Researcher: The site on this Luteibacter phage tail protein mixes greasy side chains with charged ones, so a binder has to cover the first without stranding the second away from water. The target sequence is: MPLLTKDQILSADRKKSKDVKVPEWGGSVRLQELSASDRDLWESEQITVSPDGSGAKFNPKHARARLIVRSLVDENGRRLFSDDEVAAVGSLSASTAQKLFNEARKLNAISNEDIKELEGNSDAGPSDGDSSTSASASA

Our starting design is a helical minibinder of 71 residues: GKEELKRLQKESILKAFRIFINAFYDGLKDPEFRKEAYKGGSAENFDRVAQQMFKKTLKKEFKKLRKKLAQ

Co-folded model of the target and the binder:
Amino acid sequence: MPLLTKDQILSADRKKSKDVKVPEWGGSVRLQELSASDRDLWESEQITVSPDGSGAKFNPKHARARLIVRSLVDENGRRLFSDDEVAAVGSLSASTAQKLFNEARKLNAISNEDIKELEGNSDAGPSDGDSSTSASASA
Amino acid sequence: GKEELKRLQKESILKAFRIFINAFYDGLKDPEFRKEAYKGGSAENFDRVAQQMFKKTLKKEFKKLRKKLAQ
């Protein structure tokens, strides 16, 4: 198969999307898969890493709203809300916000299948890990 | 060395986060777990339960990293 060019990659990339019925609002909304950079941003915002890198804390504040803000799009795939509007999305009803958050998690492969892959890599053992074992860590 | 360890630790933290976020928010569908998380109607208790679950998950992922590095 031939290698894709830069322009072919950028034009061929399609983010997955799903329309979700919200009868309590009288319509539907479209959720779209995050870009790689928005996914990285969302993940990094939820975590505070200790200065020495040996620990972390989860920051639950606005976690659902930030994912929803970045996932809601119009019919052309353009975001409906900017990152400055997290508080507005955070004021939505808890039940509707939970529904949208769960659907956005599924779209972004934060799912049982994603967990299974990560755990499987750990259980698959050391074959690649032996070749990359760091000398700086103690057992 | 030191930079590689920090990179591997960060990878373990992100993996722990992904496992935790699914387990915690899927767990809120269970009435018993939801009752524990929302006990007392306080944001402090919700945060405490989330933090405990994240830290437990992170501990497991760091244990796996230490075993991998010992091989």
């Amino acid at each position: 198969m031939p290698l894709l060019t830069k322009d072919q990659i950028l034009s061929a990339d399609r983010k997955k999307s799903k329309d979700v019925k919200v009868p309590e609002w009288g319509g539907s909304v479209r959720l779209q898969e995050l870009s790689a950079s928005d996914r990285d941003l969302w993940e990094s915002e939820q975590i505070t890493v200790s200065p020495d890198g040996s620990g972390a804390k989860f920051n639950p504040k606005h976690a659902r709203a930030r994912l929803i803000v970045r996932s809601l799009v119009d019919e052309n795939g353009r975001r409906l809300f900017s990152d400055d509007e997290v508080a507005a999305v955070g004021s939505l009803s808890a039940s509707t916000a939970q529904k949208l958050f769960n659907e956005a998690r599924k779209l972004n492969a934060i799912s049982n299948e994603d967990i299974k892959e990560l755990e499987g890599n750990s259980d698959a053992g050391p074959s690649d890990g032996d070749s990359s074992t760091s000398a700086s860590a103690s057992a | 060395g030191k930079e590689e360890l920090k990179r591997l630790q960060k990878e373990s933290i992100l993996k722990a986060f992904r496992i935790f976020i699914n387990a915690f928010y899927d767990g809120l569908k269970d009435p018993e777990f939801r009752k524990e998380a929302y006990k007392g109607g306080s944001a402090e208790n919700f945060d405490r339960v989330a933090q405990q679950m994240f830290k437990k998950t992170l501990k497991k992922e760091f244990k796996k990293l230490r075993k991998k590095l010992a091989q």

How do they meet?

Modeller: Every structure and outcome here is a computational prediction, with nothing measured. In the binder's first helix, I13 lies against target I47, V49 and A56, while F17, F20 and I21 gather around target F58. Further along, N22 and D26 make polar contacts with target R105. The third helix follows the target stretch from S54 to P60. Each mutant is compared with the working design, the best so far.

Researcher: What happens with K15W, N22M and A70Y together?

Modeller: The mutant ranks lower, and the model cannot place it reliably. Binder N22 hydrogen-bonds to target R105 and the backbone of I110 and S111, which a methionine side chain cannot reproduce. That is a plausible cause, since K15 and A70 have little or no contact, but the replacements are not separated.

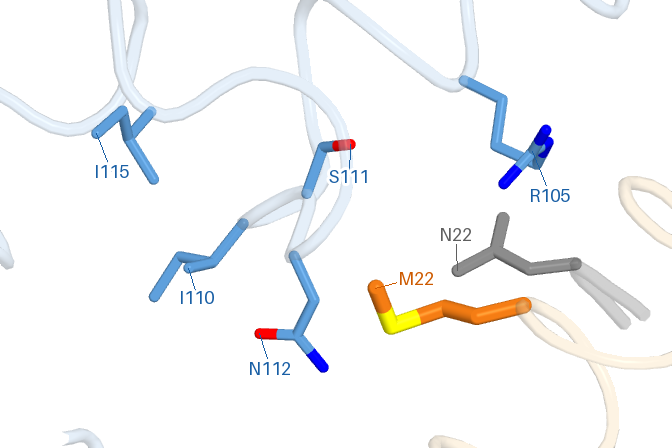
N22M is shown with target R105, I110 and S111, with the old side chain in gray, the new one in orange and target residues in blue. These views use one predicted model apiece and draw its polar contacts as dashes; some don't hold up in repeat predictions, and the text doesn't count them.

Researcher: And F20M, in the first helix?

Modeller: Predicted affinity is lower. Methionine still reaches target F58, but the binder sits differently. A flexible chain probably supports that aromatic ring less well than another flat, rigid ring does.

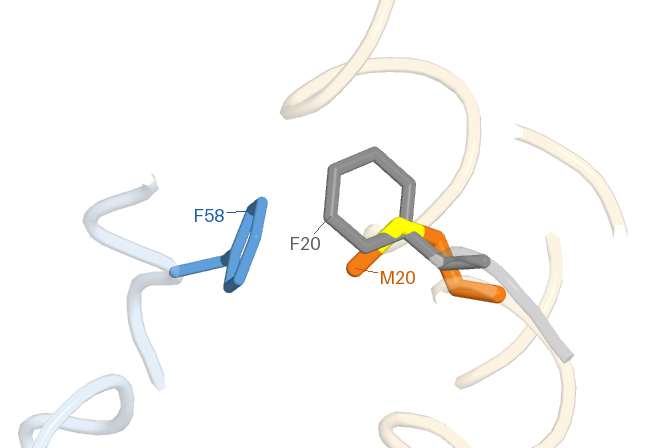
F20M is shown beside target F58.

Researcher: How about E4P, F62H and R66H?

Modeller: That is a predicted loss. Binder F62 rests against target S54 and G55, and histidine trades this for a hydrogen bond to the S54 backbone as the binder moves. Positions 4 and 66 make no lasting contact, though proline can disturb a helix. Either the lost packing or the proline could be responsible.

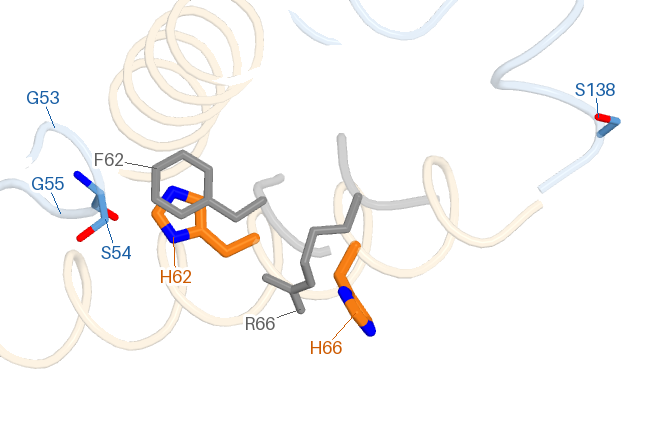
F62H and R66H are shown with target G53, S54 and G55.

Researcher: What does F20Y do?

Modeller: It is expected to reduce affinity. Tyrosine still meets target F58, but the binder resettles. Binder Y38 gains a hydrogen bond to target R64, and I13 moves from target I47 to G55. Meanwhile binder I21 leaves target F58, and N22 loses its bond to the target's I110 backbone. I infer that a ring alone is not enough, and that the hydroxyl is awkward to accommodate.

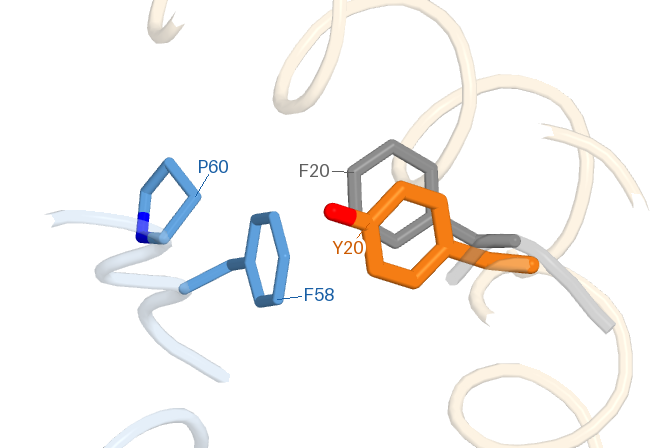
F20Y is shown with target F58 and P60.

Researcher: What about F54L, in the third helix?

Modeller: By the model, it is less likely to bind. Leucine touches the same target residues, A56, K57 and F58, but the surrounding fit changes. Although binder Y25 picks up target R105, I13 loses target I47, F17 loses target W42, and N22 loses its bond to target I110. The broader phenylalanine may hold the binder at an angle that suits those other contacts.

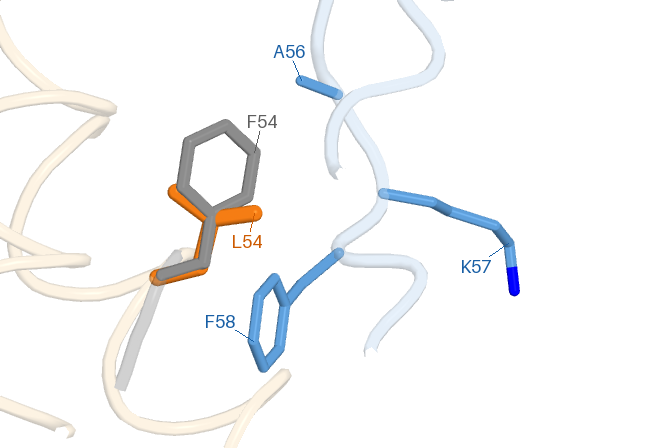
F54L is shown with target A56, K57 and F58, with the old binder laid onto the new pose.

Researcher: And K64I?

Modeller: The ranking is about the same. The binder moves, but neither side chain holds a contact with the target, so the added hydrophobic surface has no evident partner. It is not adopted.

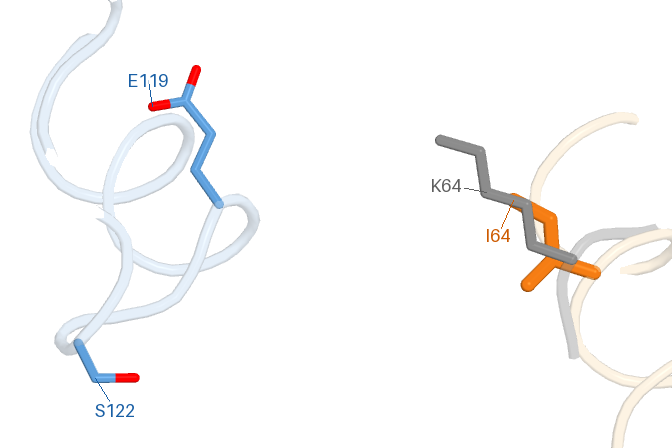
K64I is shown with target E119 and S122.

Researcher: What of K68R?

Modeller: Predicted affinity is essentially unchanged, so lysine stays. The positive charge is preserved, and neither residue engages the target despite some repositioning.

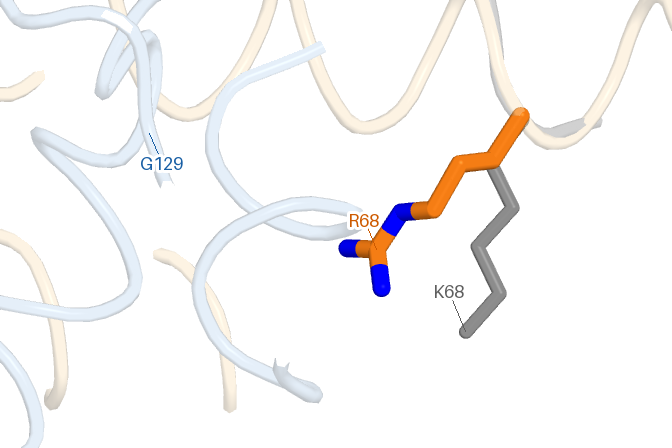
K68R is shown with target G129.

Researcher: How does K15V fare?

Modeller: It ranks level with the working design and is not kept. Lysine only grazes target E119, and valine makes no persistent contact in the adjusted pose. That marginal interaction apparently contributes little.

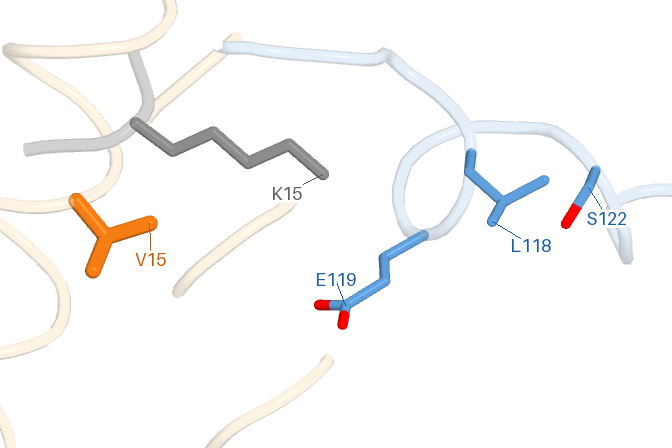
K15V is shown with target L118, E119 and S122.

Researcher: Suppose Q9M, F20Y and Y25S come together.

Modeller: The combination ranks lower. Binder Y25 lies against target R64 and F101, whereas the small serine only brushes F101 and its neighbours. M9 adds target S54 to its contact with G53, and Y20 keeps target F58. As the binder shifts, its K6, K10 and I13 gain contacts, but its I21 and A50 lose target F58, and F54 loses target A56. F20Y is already unfavorable alone, so serine cannot be singled out.

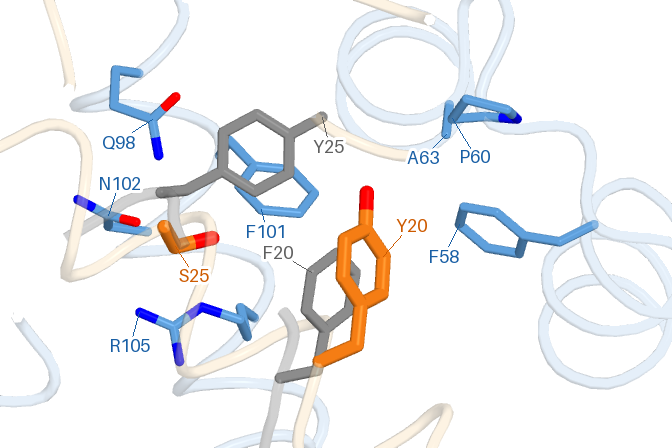
Y25S and F20Y are shown with target F58, P60, F101 and R105.

Researcher: And E4D, L5R and L14V?

Modeller: The model predicts a loss. Positions 4 and 5 stay clear of the target. Binder L14 skims target E43 and I47, and after some movement valine skims only E43. Such faint contacts hardly explain the result. Aspartate and valine are poorer helix formers than the residues they replace, which might matter.

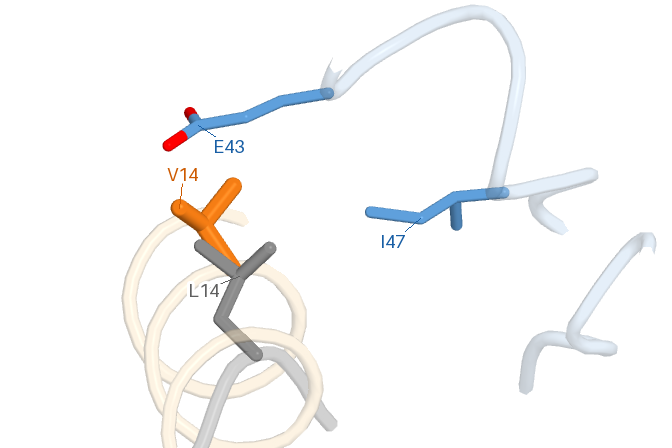
L14V is shown with target E43 and I47.

Researcher: What comes of R66F?

Modeller: There is no appreciable predicted change, and arginine stays. The binder's placement varies, but the ring, like the arginine, finds no target surface to rest against.

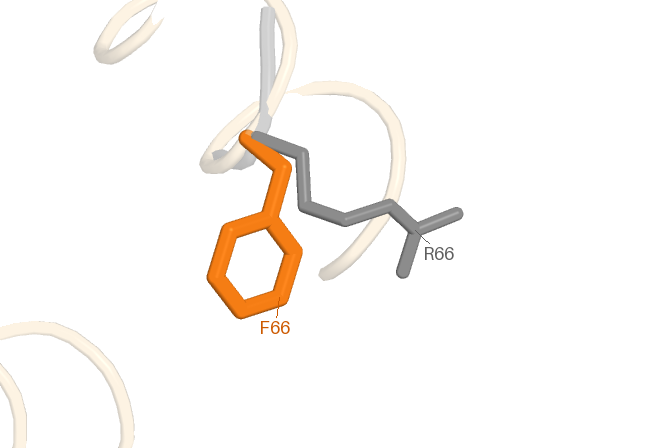
R66F is shown with the old binder laid onto the new pose and no target residue close enough to draw.

Researcher: What about F20R?

Modeller: Predicted affinity is far lower, and no dependable complex emerges. Arginine would bring a charge into the nonpolar cluster around target F58, where shedding its water is probably costly. Methionine, tyrosine and arginine all fall short, suggesting that this position suits a plain hydrophobic ring.

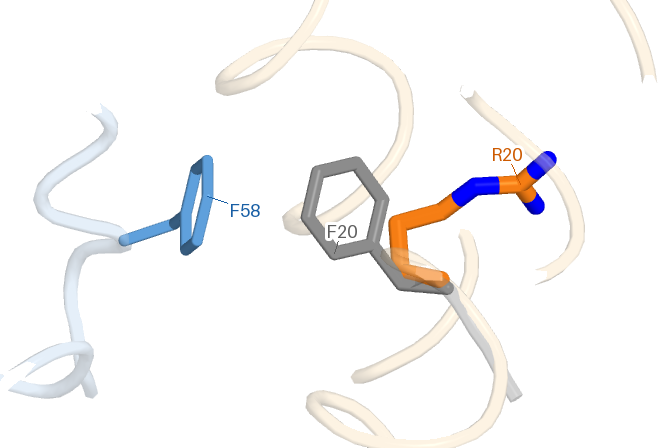
F20R is shown beside target F58, with the mutant laid onto the earlier design's pose.

Researcher: How do K6M, R18T and E61R do?

Modeller: They bring a large predicted loss, with the binder's placement left uncertain. Binder R18 forms a salt bridge with target E43 but also sits near the like charge of target R39. Threonine would remove both attraction and repulsion. Binder K6 is only just within reach of target D52, and E61 has no regular partner. All three replacements alter charge, and their effects cannot be disentangled.

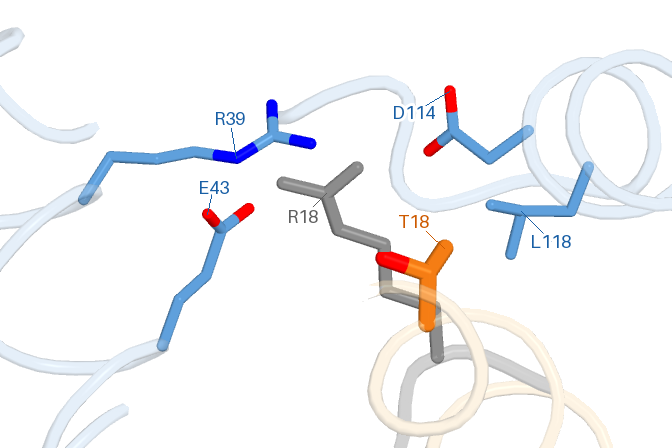
R18T is shown with target R39, E43 and D114.

Researcher: And K29M, Q51V and F54G?

Modeller: This mutant is much less likely to bind, by the model, which finds no trustworthy arrangement. Valine cannot make binder Q51's hydrogen bond to the target F58 backbone. Glycine removes the ring covering target A56, K57 and F58, and may loosen the helix. Either could matter more than binder K29's slight contact with target N102.

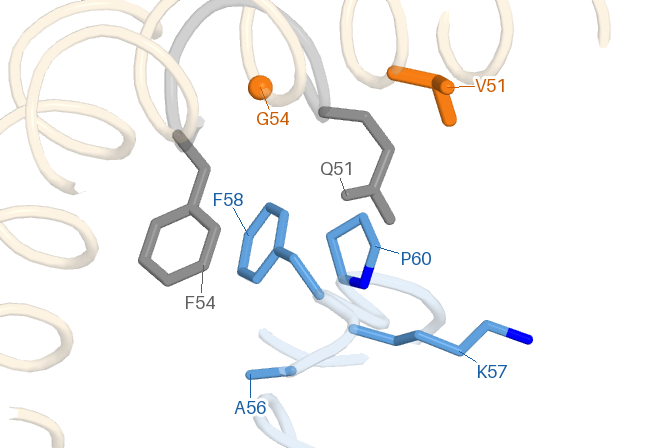
F54G and Q51V are shown with target A56, K57, F58 and P60.

Researcher: What does Y25M do?

Modeller: It ranks lower, without a well-defined complex. Tyrosine offers a flat face to target R64 and F101, and aromatic rings pair well with both arginine and phenylalanine. Methionine presumably cannot supply that surface, a reading that also fits the mutant containing Y25S.

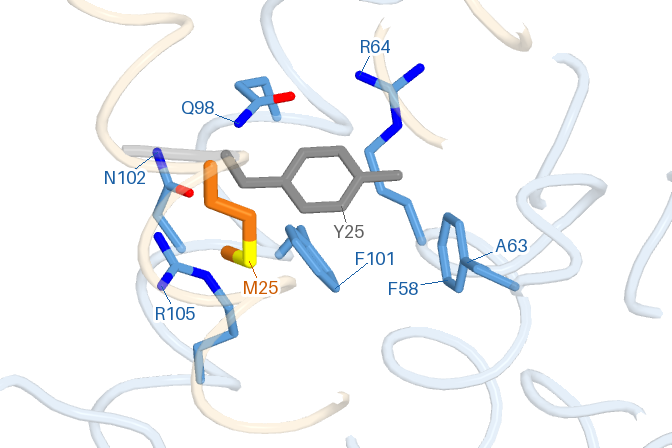
Y25M is shown with target R64, F101 and R105, with the mutant laid onto the earlier design's pose.

Researcher: What about Q51N?

Modeller: It is expected to enhance affinity greatly, and it becomes the working design. Asparagine retains the hydrogen bond to the target F58 backbone and, with the binder repositioned, also nestles against that residue. Being one methylene shorter, it may let the helix sit closer while keeping the amide paired.

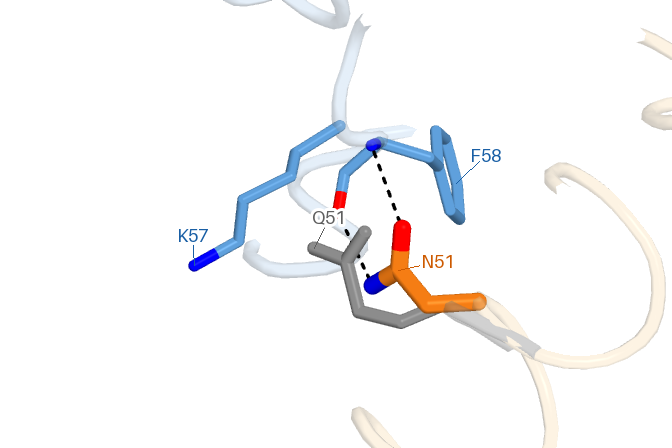
Q51N is shown with target K57 and F58, with the old binder laid onto the new pose.

Researcher: On that background, how do I19F, D30E and F46W fare?

Modeller: They rank far lower, and the model loses any clear docking position. Binder F46 lies against target P60, where tryptophan may be too bulky. I19 only lightly meets target I115, and D30, in a loop, has no stable target contact. Crowding from either larger side chain at 19 or 46 is possible, but unproven.

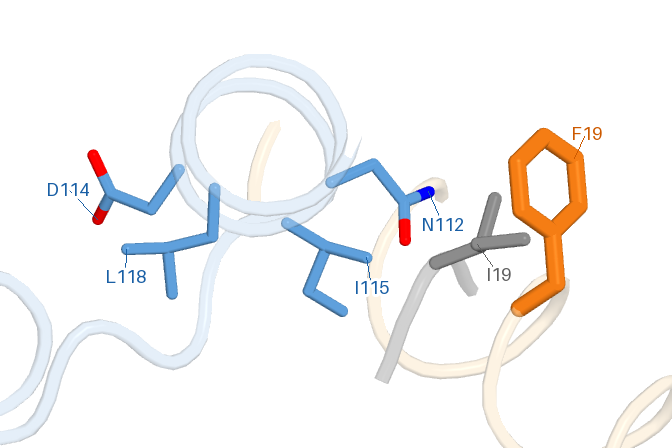
I19F is shown with target N112, D114, I115 and L118.

Researcher: And K29E?

Modeller: Predicted affinity holds about steady, so lysine remains. With some movement, glutamate turns a glancing contact with target N102 into a hydrogen bond. A bond at the edge may simply replace one with water, yielding little overall.

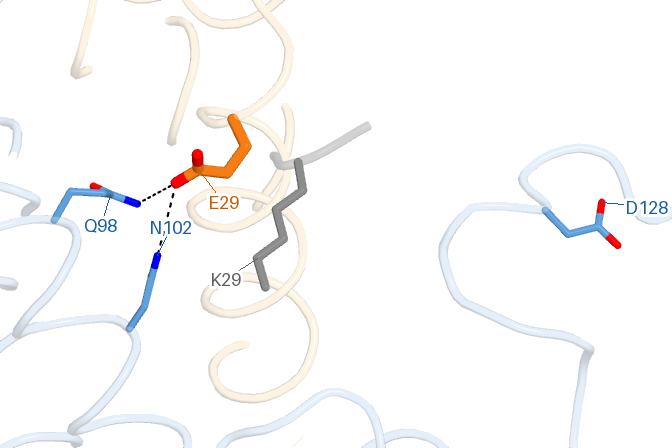
K29E is shown with target Q98, N102 and D128.

Researcher: What happens with R18D, D47S and L58I?

Modeller: That is a predicted gain, and all three are carried forward. Binder R18 faces the like charge of target R39, whereas aspartate forms a salt bridge with it and hydrogen-bonds to the target I110 backbone. Binder S47 keeps target P60, and I58 keeps target A56 but leaves G55.

Contacts also rearrange elsewhere. Binder F54 gains target I47, I13 trades target I47 for G55, and F17 loses target Q46. Binder N22 gives up target I110 and gains a backbone hydrogen bond to target R105. Turning repulsion into attraction is an appealing explanation, but no mutant isolates R18D.

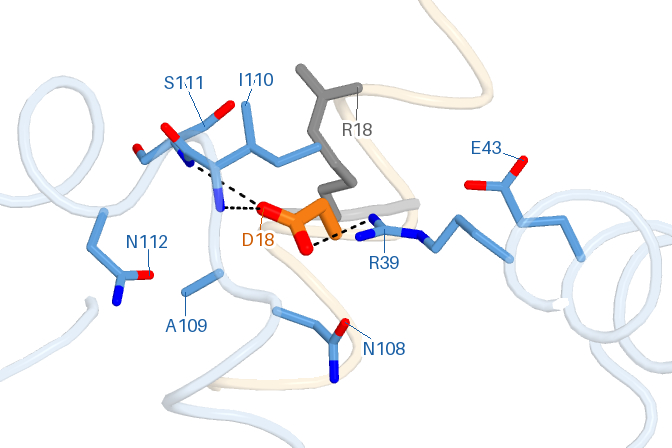
R18D is shown with target R39, E43 and I110.

Researcher: Which design is best overall?

Modeller: The one carrying Q51N, R18D, D47S and L58I. It ranks far higher than the start, and its interface is predicted with confidence. Its sequence is: GKEELKRLQKESILKAFDIFINAFYDGLKDPEFRKEAYKGGSAENFSRVANQMFKKTIKKEFKKLRKKLAQ

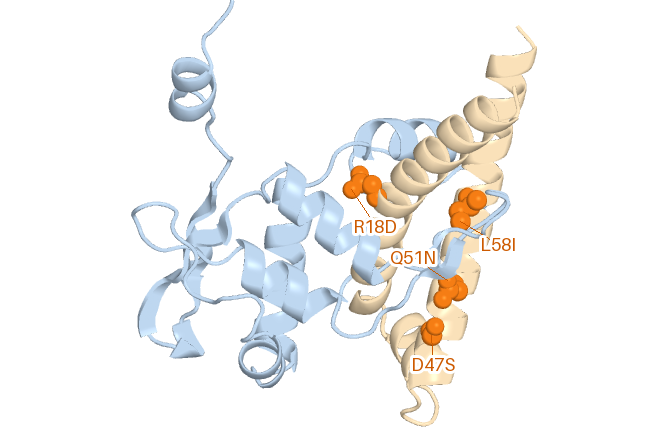
The whole final complex shows the target in pale blue and the binder in pale orange, with side chains that differ from the start as orange spheres.

Researcher: So what does this target want from a binder?

Modeller: The predictions favor a close hydrophobic fit around target F58, built from binder F17, F20, I21, A50 and F54, with I13 covering nearby target V49 and A56. They prefer phenylalanine at binder positions 20 and 54, tyrosine at 25 against target R64 and F101, and the short amide of asparagine at 51, bonded to the target F58 backbone.

Around that core, the favored design answers the target's arginines with polar or acidic partners: binder D18 for target R39, and N22 and D26 for target R105. Evidence for those individual positions is less direct.

The predictions argue against charge or a hydroxyl at binder position 20, and against giving up the rings at 20, 25 or 54. The replacements at binder positions 15, 29, 64, 66 and 68, taken singly, offer no predicted advantage, even when a new hydrogen bond appears.